A site that sets exposed hydrocarbon beside hydroxyl and carboxylate groups poses a chemical problem: a binder must cover the greasy surface without stranding polar groups away from water or a partner. The target here, a histidine kinase sequence from unclassified Candidatus Omnitrophota, presented such a site to a 68-residue minibinder. All structures and effects on binding were computed, and are at best reasonable guesses rather than measurements.

Target sequence: MDKKKILIIDDEVAFTRMIKLNLEATGRYEVSEENKGAQGVAAAKEARPDLILLDIIMPDLDGTTVATQLKEDPATKDIPVVFLTVVVQKKEIEDSGNIIGGYPFIAKPVNMEELIGCLSKYIK

Starting binder: GLTKEEMIEIVKIAREVYEKFEFELEEVTYLVRGLLEIIKDEKVSSKFKIQAIELKIELDPVEFKLKQ

In silico complex, binder last:
Amino acid sequence: MDKKKILIIDDEVAFTRMIKLNLEATGRYEVSEENKGAQGVAAAKEARPDLILLDIIMPDLDGTTVATQLKEDPATKDIPVVFLTVVVQKKEIEDSGNIIGGYPFIAKPVNMEELIGCLSKYIK
Amino acid sequence: GLTKEEMIEIVKIAREVYEKFEFELEEVTYLVRGLLEIIKDEKVSSKFKIQAIELKIELDPVEFKLKQ
């Protein structure tokens, strides 16, 4: 069985490395990291991931702008995007049915069981 | 930072701009920047940030197309 490819776009290097190591330890995922929002589309074209985990607050380019760029590019528009962010609390995300503006949301901090459950749900 | 009154006004104006279908790049850019400031502000409630996020998701494609 082929591993599923995940791209995480988040400016916090320690966070992306921790996610990569924990997901890859399951043996089910191959994870690419991108730490600059402005490089998100290029990274998605390069990695051709099955799903993108995307932060909102990044110093160079915010995550909702990156998501727009991904949806406007024919090479990346069909890749599922899930926001993983601190800006909204878990309770409010759950009260919205885990969907805000048409995107799935996960609150940081996230445990690995919750993250893997979300990946299974939204990866095709 | 933005006052509470300024945040409320930005959300109202962003909704009105989205509805009118005639957009100017400068106006949309101003609103998108204001919505981002709301999203970043640690004193803003999660509920209000969700409104700002929803509007920014709607307006970001408009800004993107106008820059083309």
């Amino acid at each position: 069985m082929d591993k599923k490819k995940i791209l995480i776009i988040d400016d916090e290097v320690a966070f992306t490395r921790m996610i990569k190591l924990n997901l890859e330890a399951t043996g089910r995922y191959e994870v690419s990291e991108e730490n600059k929002g402005a490089q998100g589309v290029a990274a998605a074209k390069e990695a051709r991931p099955d799903l993108i985990l995307l932060d909102i607050i990044m110093p160079d380019l915010d995550g909702t702008t990156v998501a727009t760029q991904l949806k406007e590019d024919p090479a990346t528009k069909d890749i599922p995007v899930v926001f993983l962010t601190v800006v909204v609390q878990k309770k409010e995300i759950e009260d919205s049915g885990n969907i805000i503006g048409g995107y799935p949301f996960i609150a940081k901090p996230v445990n690995m069981e919750e993250l893997i459950g979300c990946l299974s749900k939204y990866i095709k | 930072g933005l006052t509470k009154e300024e945040m409320i006004e930005i959300v109202k104006i962003a909704r009105e701009v989205y509805e009118k279908f005639e957009f100017e790049l400068e106006e949309v850019t101003y609103l998108v920047r204001g919505l981002l400031e709301i999203i970043k502000d640690e004193k803003v409630s999660s509920k209000f940030k969700i409104q700002a996020i929803e509007l920014k998701i709607e307006l970001d494609p408009v800004e993107f197309k106008l820059k083309q």

Each design was compared with its parent, the best binder so far. Mutations always refer to the binder.

The first design was p.Leu36Ser+p.Ile50His+p.Phe64Tyr. Leu36 had touched target Asp62; Ile50, target Val88, Glu92 and Ile100; and Phe64, target Thr68 and Glu72. In the complex, this was predicted to be a strongly affinity-reducing change. Ser36 scarcely reached its partner, His50 lost the glutamate contact, and Tyr64 kept its neighbours. Making two aliphatic positions polar may have been costly.

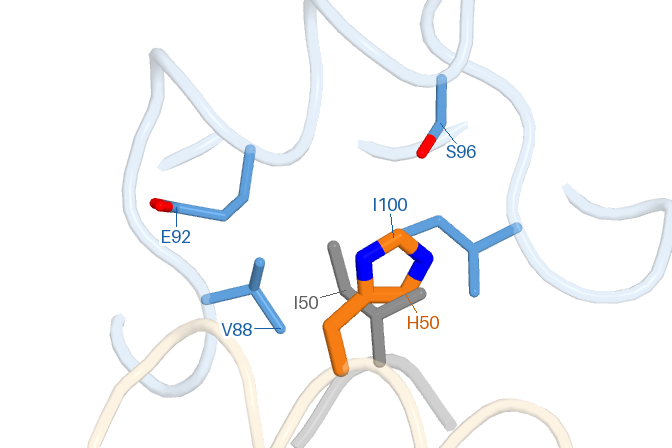
Binder p.Ile50His, old side chain gray and new orange, with target Val88, Glu92, Ser96 and Ile100 in blue. The close-ups each come from a single predicted structure, whose polar contacts are dashed; the description keeps to bonds found in a majority of the models.

In p.Lys49Trp+p.Ile50Thr+p.Ile57Asn, Ile50 changed alongside Lys49, which had grazed target Val87 and Val88, and Ile57, which had rested against target Thr64, Gly101 and Tyr103. Predicted affinity worsened greatly. No reliable pose emerged, possibly because asparagine could not replace the nonpolar packing at position 57.

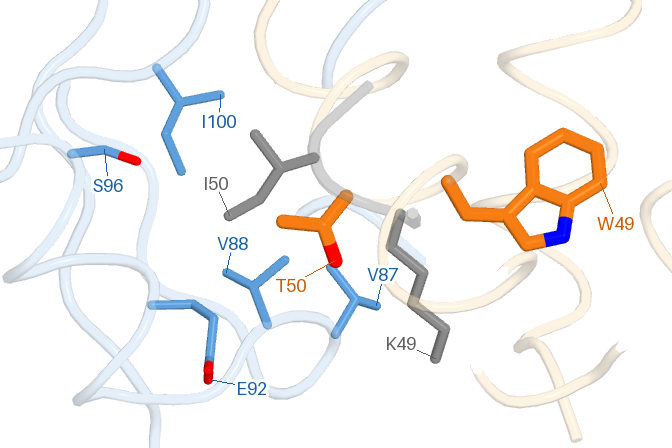
p.Ile50Thr+p.Lys49Trp, overlaid on the parent's pose, near target Val87, Val88 and Ile100.

The p.Glu27Lys+p.Lys65Arg design replaced Glu27, which had no stable target contact, and Lys65, which had brushed target Glu72. It gained predicted affinity and became the parent. Arg65 formed a salt bridge with that glutamate, while Lys27 found no partner. The guanidinium group may have engaged the carboxylate more readily, though neither mutation was tested alone.

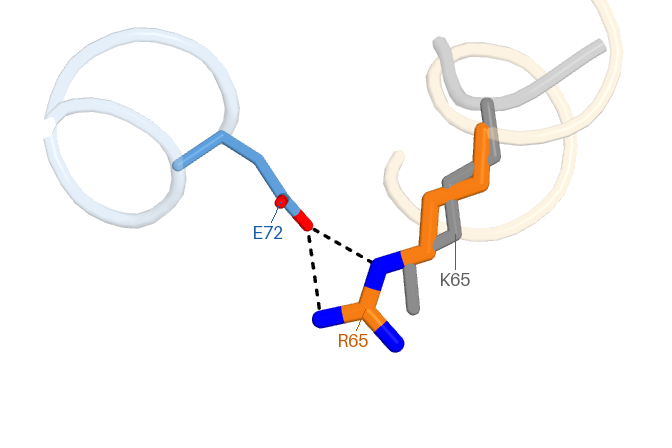
p.Lys65Arg beside target Glu72.

Next came p.Ser46Ile+p.Ile53Thr+p.Asp60Glu. Ser46 had hydrogen-bonded to the backbone of target Gln89, Ile53 had lain against target Ile100 and Phe105, and Asp60 had hydrogen-bonded to target Thr64 and the Thr65 backbone. The change was modelled as strongly affinity-reducing, and the binder's placement became uncertain. Removing a hydroxyl at 46 and hydrocarbon at 53 could both have contributed.

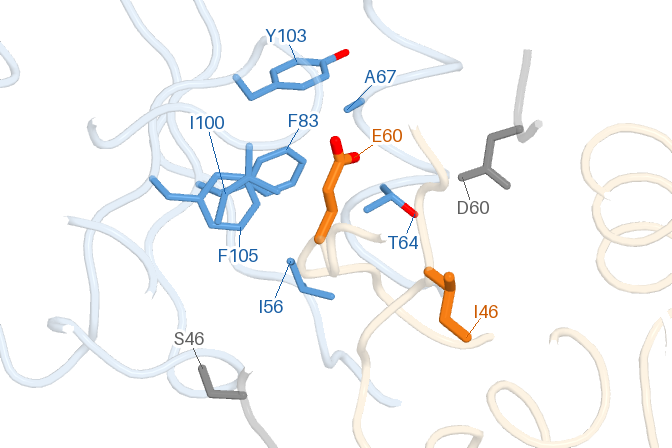
p.Ser46Ile+p.Asp60Glu, overlaid on the parent's pose, with target Thr64, Ile100 and Phe105.

The p.Lys49Asp+p.Glu54Gln+p.Phe64Tyr design altered Lys49 near the target's valines, Glu54 against target Ile100, and Phe64 against target Thr68 and Glu72. Computed affinity fell sharply. Without a dependable pose, one could only suspect that charge reversal at 49 disfavoured this acidic site.

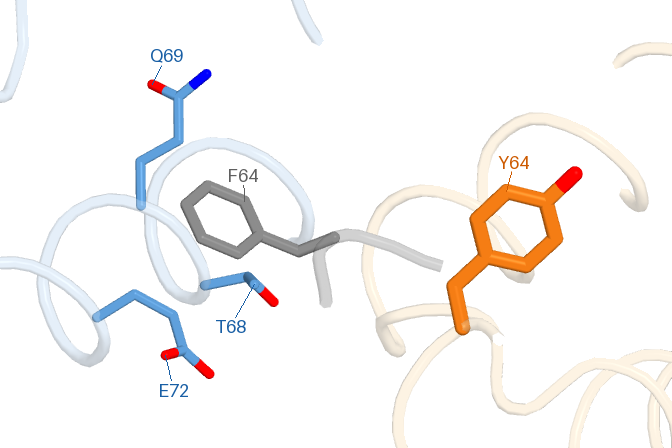
p.Phe64Tyr, overlaid on the parent's pose, near target Thr68, Gln69 and Glu72.

In p.Ile39Met+p.Lys40Ile+p.Asp60Ser, the hydrogen-bonding Asp60 changed with two residues of helix 2, Ile39 and Lys40, which had touched target Val87 and target Ile57 respectively. The variant lost much of its predicted affinity and could not be placed with confidence. Disturbed packing along helix 2 was one possible cause.

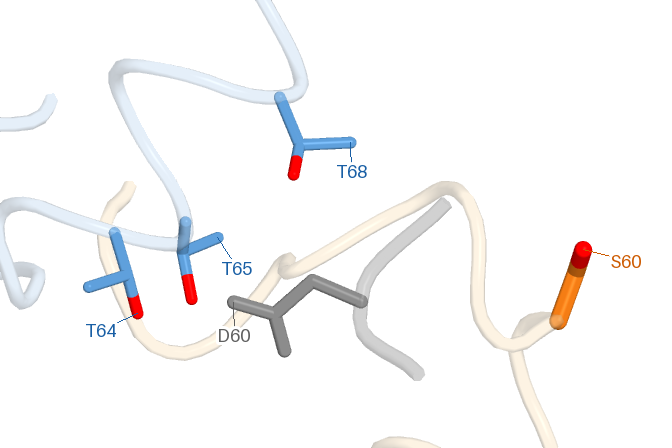
p.Asp60Ser, overlaid on the parent's pose, near target Thr64, Thr65 and Thr68.

The p.Glu54Ala+p.Pro61Ala design trimmed residues that had touched target Ile100 and Thr68 respectively. This was predicted to be an affinity-neutral change, and the parent stayed. Both alanines only skimmed the target, suggesting that the original contacts were dispensable.

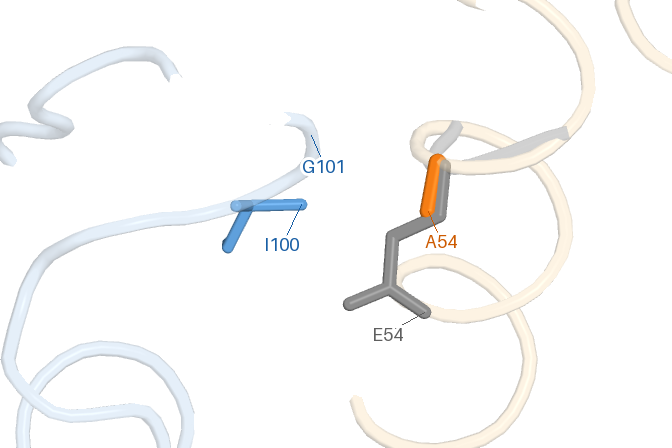
p.Glu54Ala beside target Ile100 and Gly101.

With p.Glu54Gly+p.Lys56Leu, Glu54 changed alongside Lys56, which had formed a salt bridge with target Asp62 and hydrogen bonds with target Thr64 and Thr65. Expected affinity worsened greatly. Leu56 merely leaned on target Thr64, and Gly54 hardly reached target Ile100. Losing the ammonium group probably left the polar cluster poorly partnered, although glycine may also have destabilized helix 3.

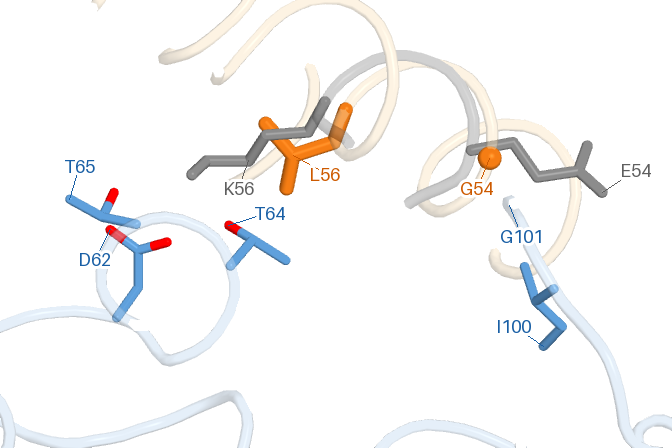
p.Lys56Leu+p.Glu54Gly with target Asp62, Thr64, Thr65 and Ile100.

The p.Lys49Asp+p.Ile57Phe+p.Phe64Arg design changed residues lying by target Val87, Tyr103 and Thr68 respectively. It suffered a large loss of predicted affinity, with no trustworthy pose. A rigid ring may have fitted poorly at 57, but either charge change could also have mattered.

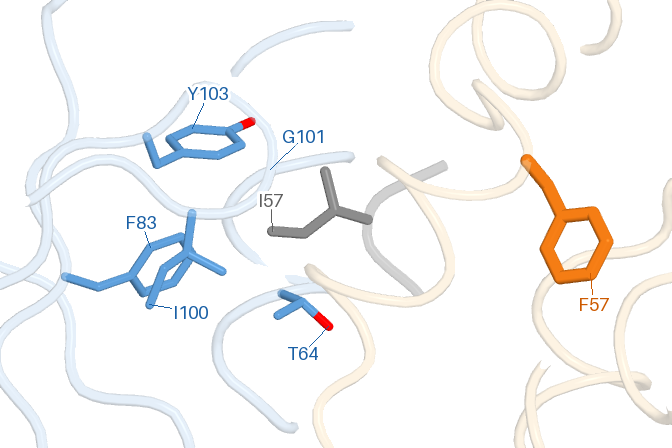
p.Ile57Phe, overlaid on the parent's pose, near target Thr64, Gly101 and Tyr103.

In p.Ile50Thr+p.Asp60Ser, small hydroxyl residues replaced Ile50, against target Val88, Glu92 and Ile100, and Asp60, against the target's threonines. The change was computed to be affinity-neutral and was not kept. Thr50 retained only target Ile100 and Ser60 lost the hydrogen bonds, while binder Ser46 gained one to target Glu92. That bond, and relief of repulsion from target Asp62, may have offset the losses.

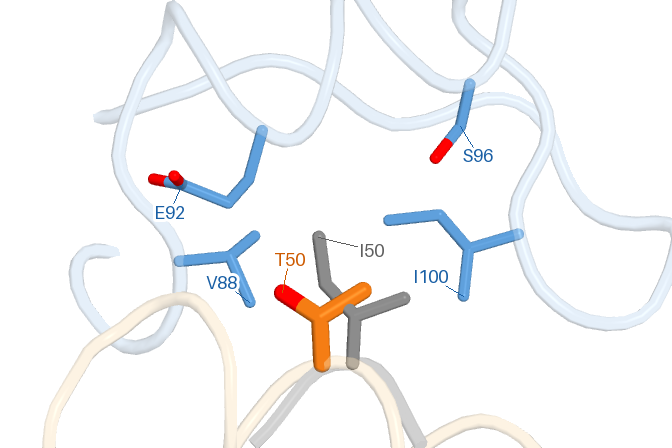
p.Ile50Thr with target Val88, Glu92, Ser96 and Ile100.

The p.Glu26Lys+p.Arg65Lys design replaced Glu26, which had no lasting target contact, and Arg65, the partner of target Glu72. Predicted affinity dropped steeply. Yet Lys65 kept the salt bridge and Lys26 stayed unengaged, so the contacts did not explain the result.

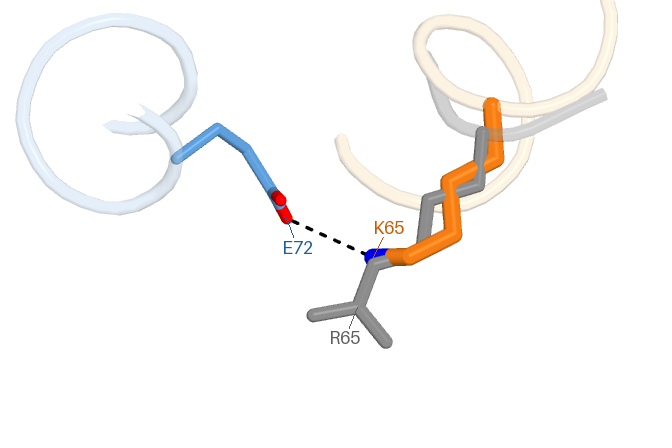
p.Arg65Lys beside target Glu72.

Then came p.Leu36Arg+p.Lys49Trp+p.Ile50Lys, at positions adjoining target Asp62, Val87 and Ile100 respectively. The variant lost predicted affinity. Arg36 formed a salt bridge with target Asp62 and hydrogen-bonded to the target's Met58 backbone, Trp49 met target Gln89, Ile100 and Phe105, and Lys50 lost target Val88. Binder Ile39 and Ser46 also let go of target Val87 and Gln89, so the new contacts may have displaced more useful ones.

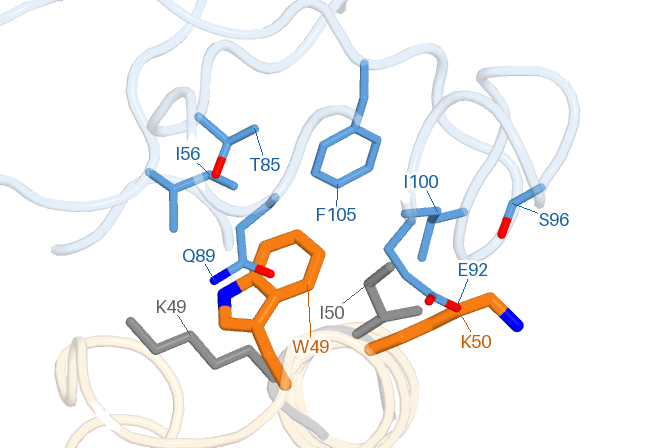
p.Ile50Lys+p.Lys49Trp with target Gln89, Glu92, Ile100 and Phe105.

The p.Ile50Phe+p.Asp60Ser design revisited the isoleucine against target Val88 and Ile100 and the aspartate by target Thr64. This was predicted to be an affinity-reducing change. Phe50 additionally reached target Ile93, Ser60 made only glancing contacts, and binder Ser46 lost its bond to target Gln89. Since Ser60 had been tolerated with Thr50, the bulky ring was the likelier cause.

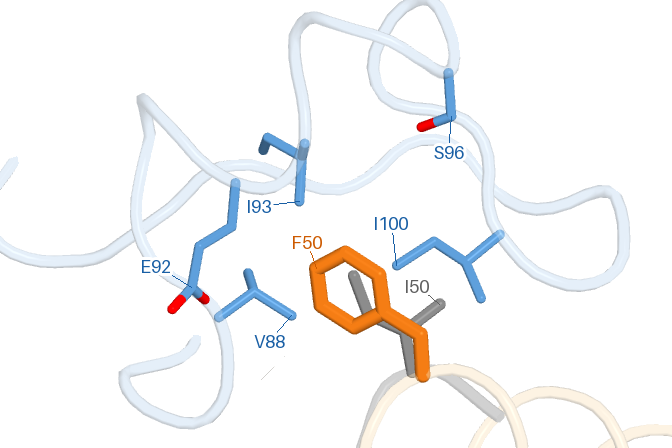
p.Ile50Phe with target Val88, Glu92, Ile93 and Ile100.

In p.Ile39Lys+p.Glu54Met, the old residues had touched target Val87 and Ile100 respectively. Modelled affinity worsened greatly, and no convincing pose was found. A charge facing the nonpolar valine was a plausible reason, though it was not isolated.

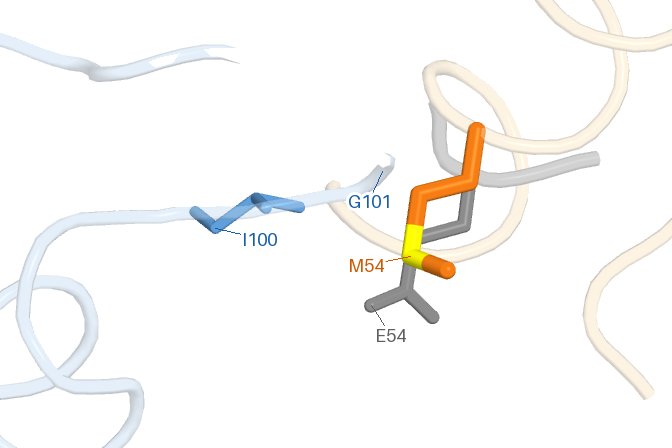
p.Glu54Met, overlaid on the parent's pose, near target Ile100 and Gly101.

The p.Ser46Asp+p.Pro61Arg design replaced the serine bonded to target Gln89 and the proline against target Thr68. It roughly kept its predicted affinity, and the parent stayed. Asp46 preserved the hydrogen bond to the target backbone, while Arg61 only brushed the surface. Another small polar residue could apparently serve at 46.

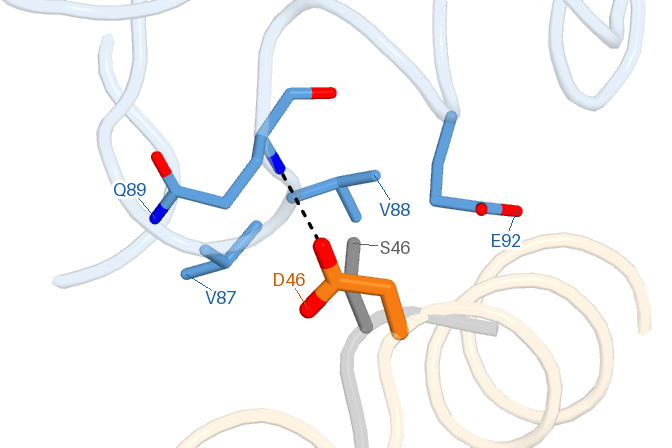
p.Ser46Asp with target Val87, Val88, Gln89 and Glu92.

In p.Glu54Ala+p.Glu58Leu+p.Phe64Tyr, Glu54 had touched target Ile100, Glu58 had lacked a steady partner, and Phe64 had covered target Thr68 and Glu72. The change was predicted to be affinity-enhancing, and this design became the parent. Tyr64 kept the same neighbours, Ala54 made slight contact, and Leu58 remained unengaged. The contacts offered no clear explanation, but removing two carboxylates may have stabilized the helix or eased repulsion from the site.

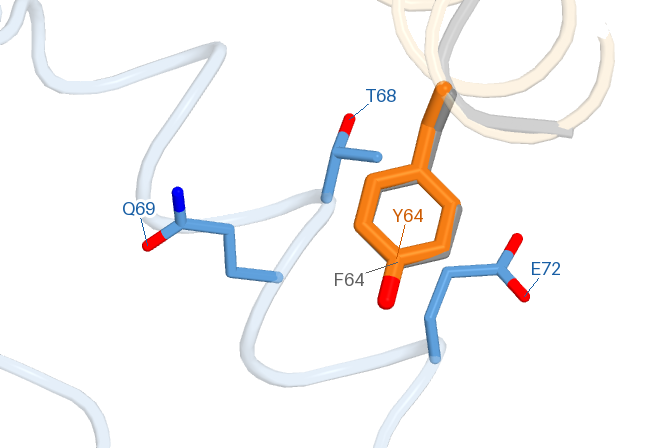
p.Phe64Tyr with target Thr68, Gln69 and Glu72.

The p.Ser46Val+p.Ile53Glu+p.Lys56Arg design altered the partners of target Gln89, Phe105 and Asp62 respectively. Predicted affinity fell sharply, leaving the pose unresolved. A carboxylate facing hydrophobic residues was a likely liability, though the other mutations may have contributed.

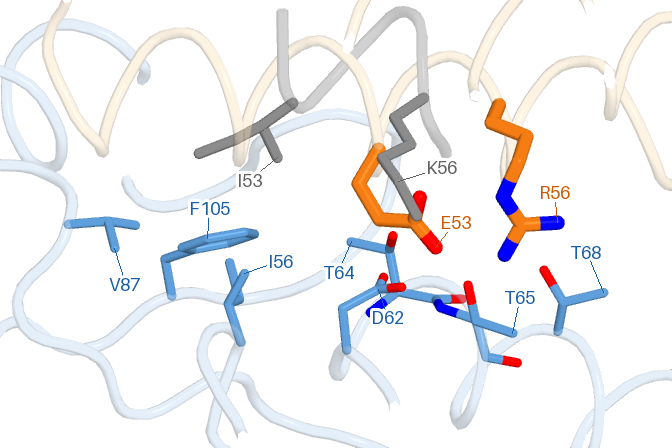
p.Ile53Glu+p.Lys56Arg, overlaid on the parent's pose, near target Asp62, Thr64, Val87 and Phe105.

The best design overall carried p.Glu27Lys+p.Glu54Ala+p.Glu58Leu+p.Phe64Tyr+p.Lys65Arg. It was predicted to bind far better than the starting binder, through a confidently modelled interface.

Final binder: GLTKEEMIEIVKIAREVYEKFEFELEKVTYLVRGLLEIIKDEKVSSKFKIQAIALKILLDPVEYRLKQ

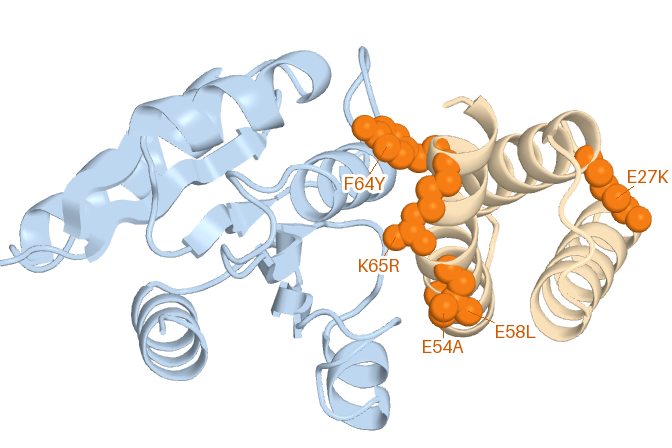
The final complex, target pale blue and binder pale orange, with side chains that differ from the start as orange spheres.

The predictions favoured an interface carried by binder helix 3, with support from Leu36 and Ile39 of helix 2. Isoleucines at binder positions 39, 53 and 57 covered target Val87, Ile100, Tyr103 and Phe105, and position 50 suited a compact, branched isoleucine or threonine. Polar groups were matched by a small hydrogen-bonding residue at 46 for the target's Gln89 backbone, Lys56 for target Asp62, Thr64 and Thr65, and Arg65 for target Glu72. An aromatic ring at 64 lay over target Thr68.

Binder positions 54, 60 and 61 accepted some substitutions, and the favoured combinations shed glutamates at 27, 54 and 58. The predictions disfavoured designs with polar or charged residues at 39, 53 or 57, bulk at 50, or hydrocarbon at 46 or 56. Because mutations always came in groups, each of these preferences remained an inference.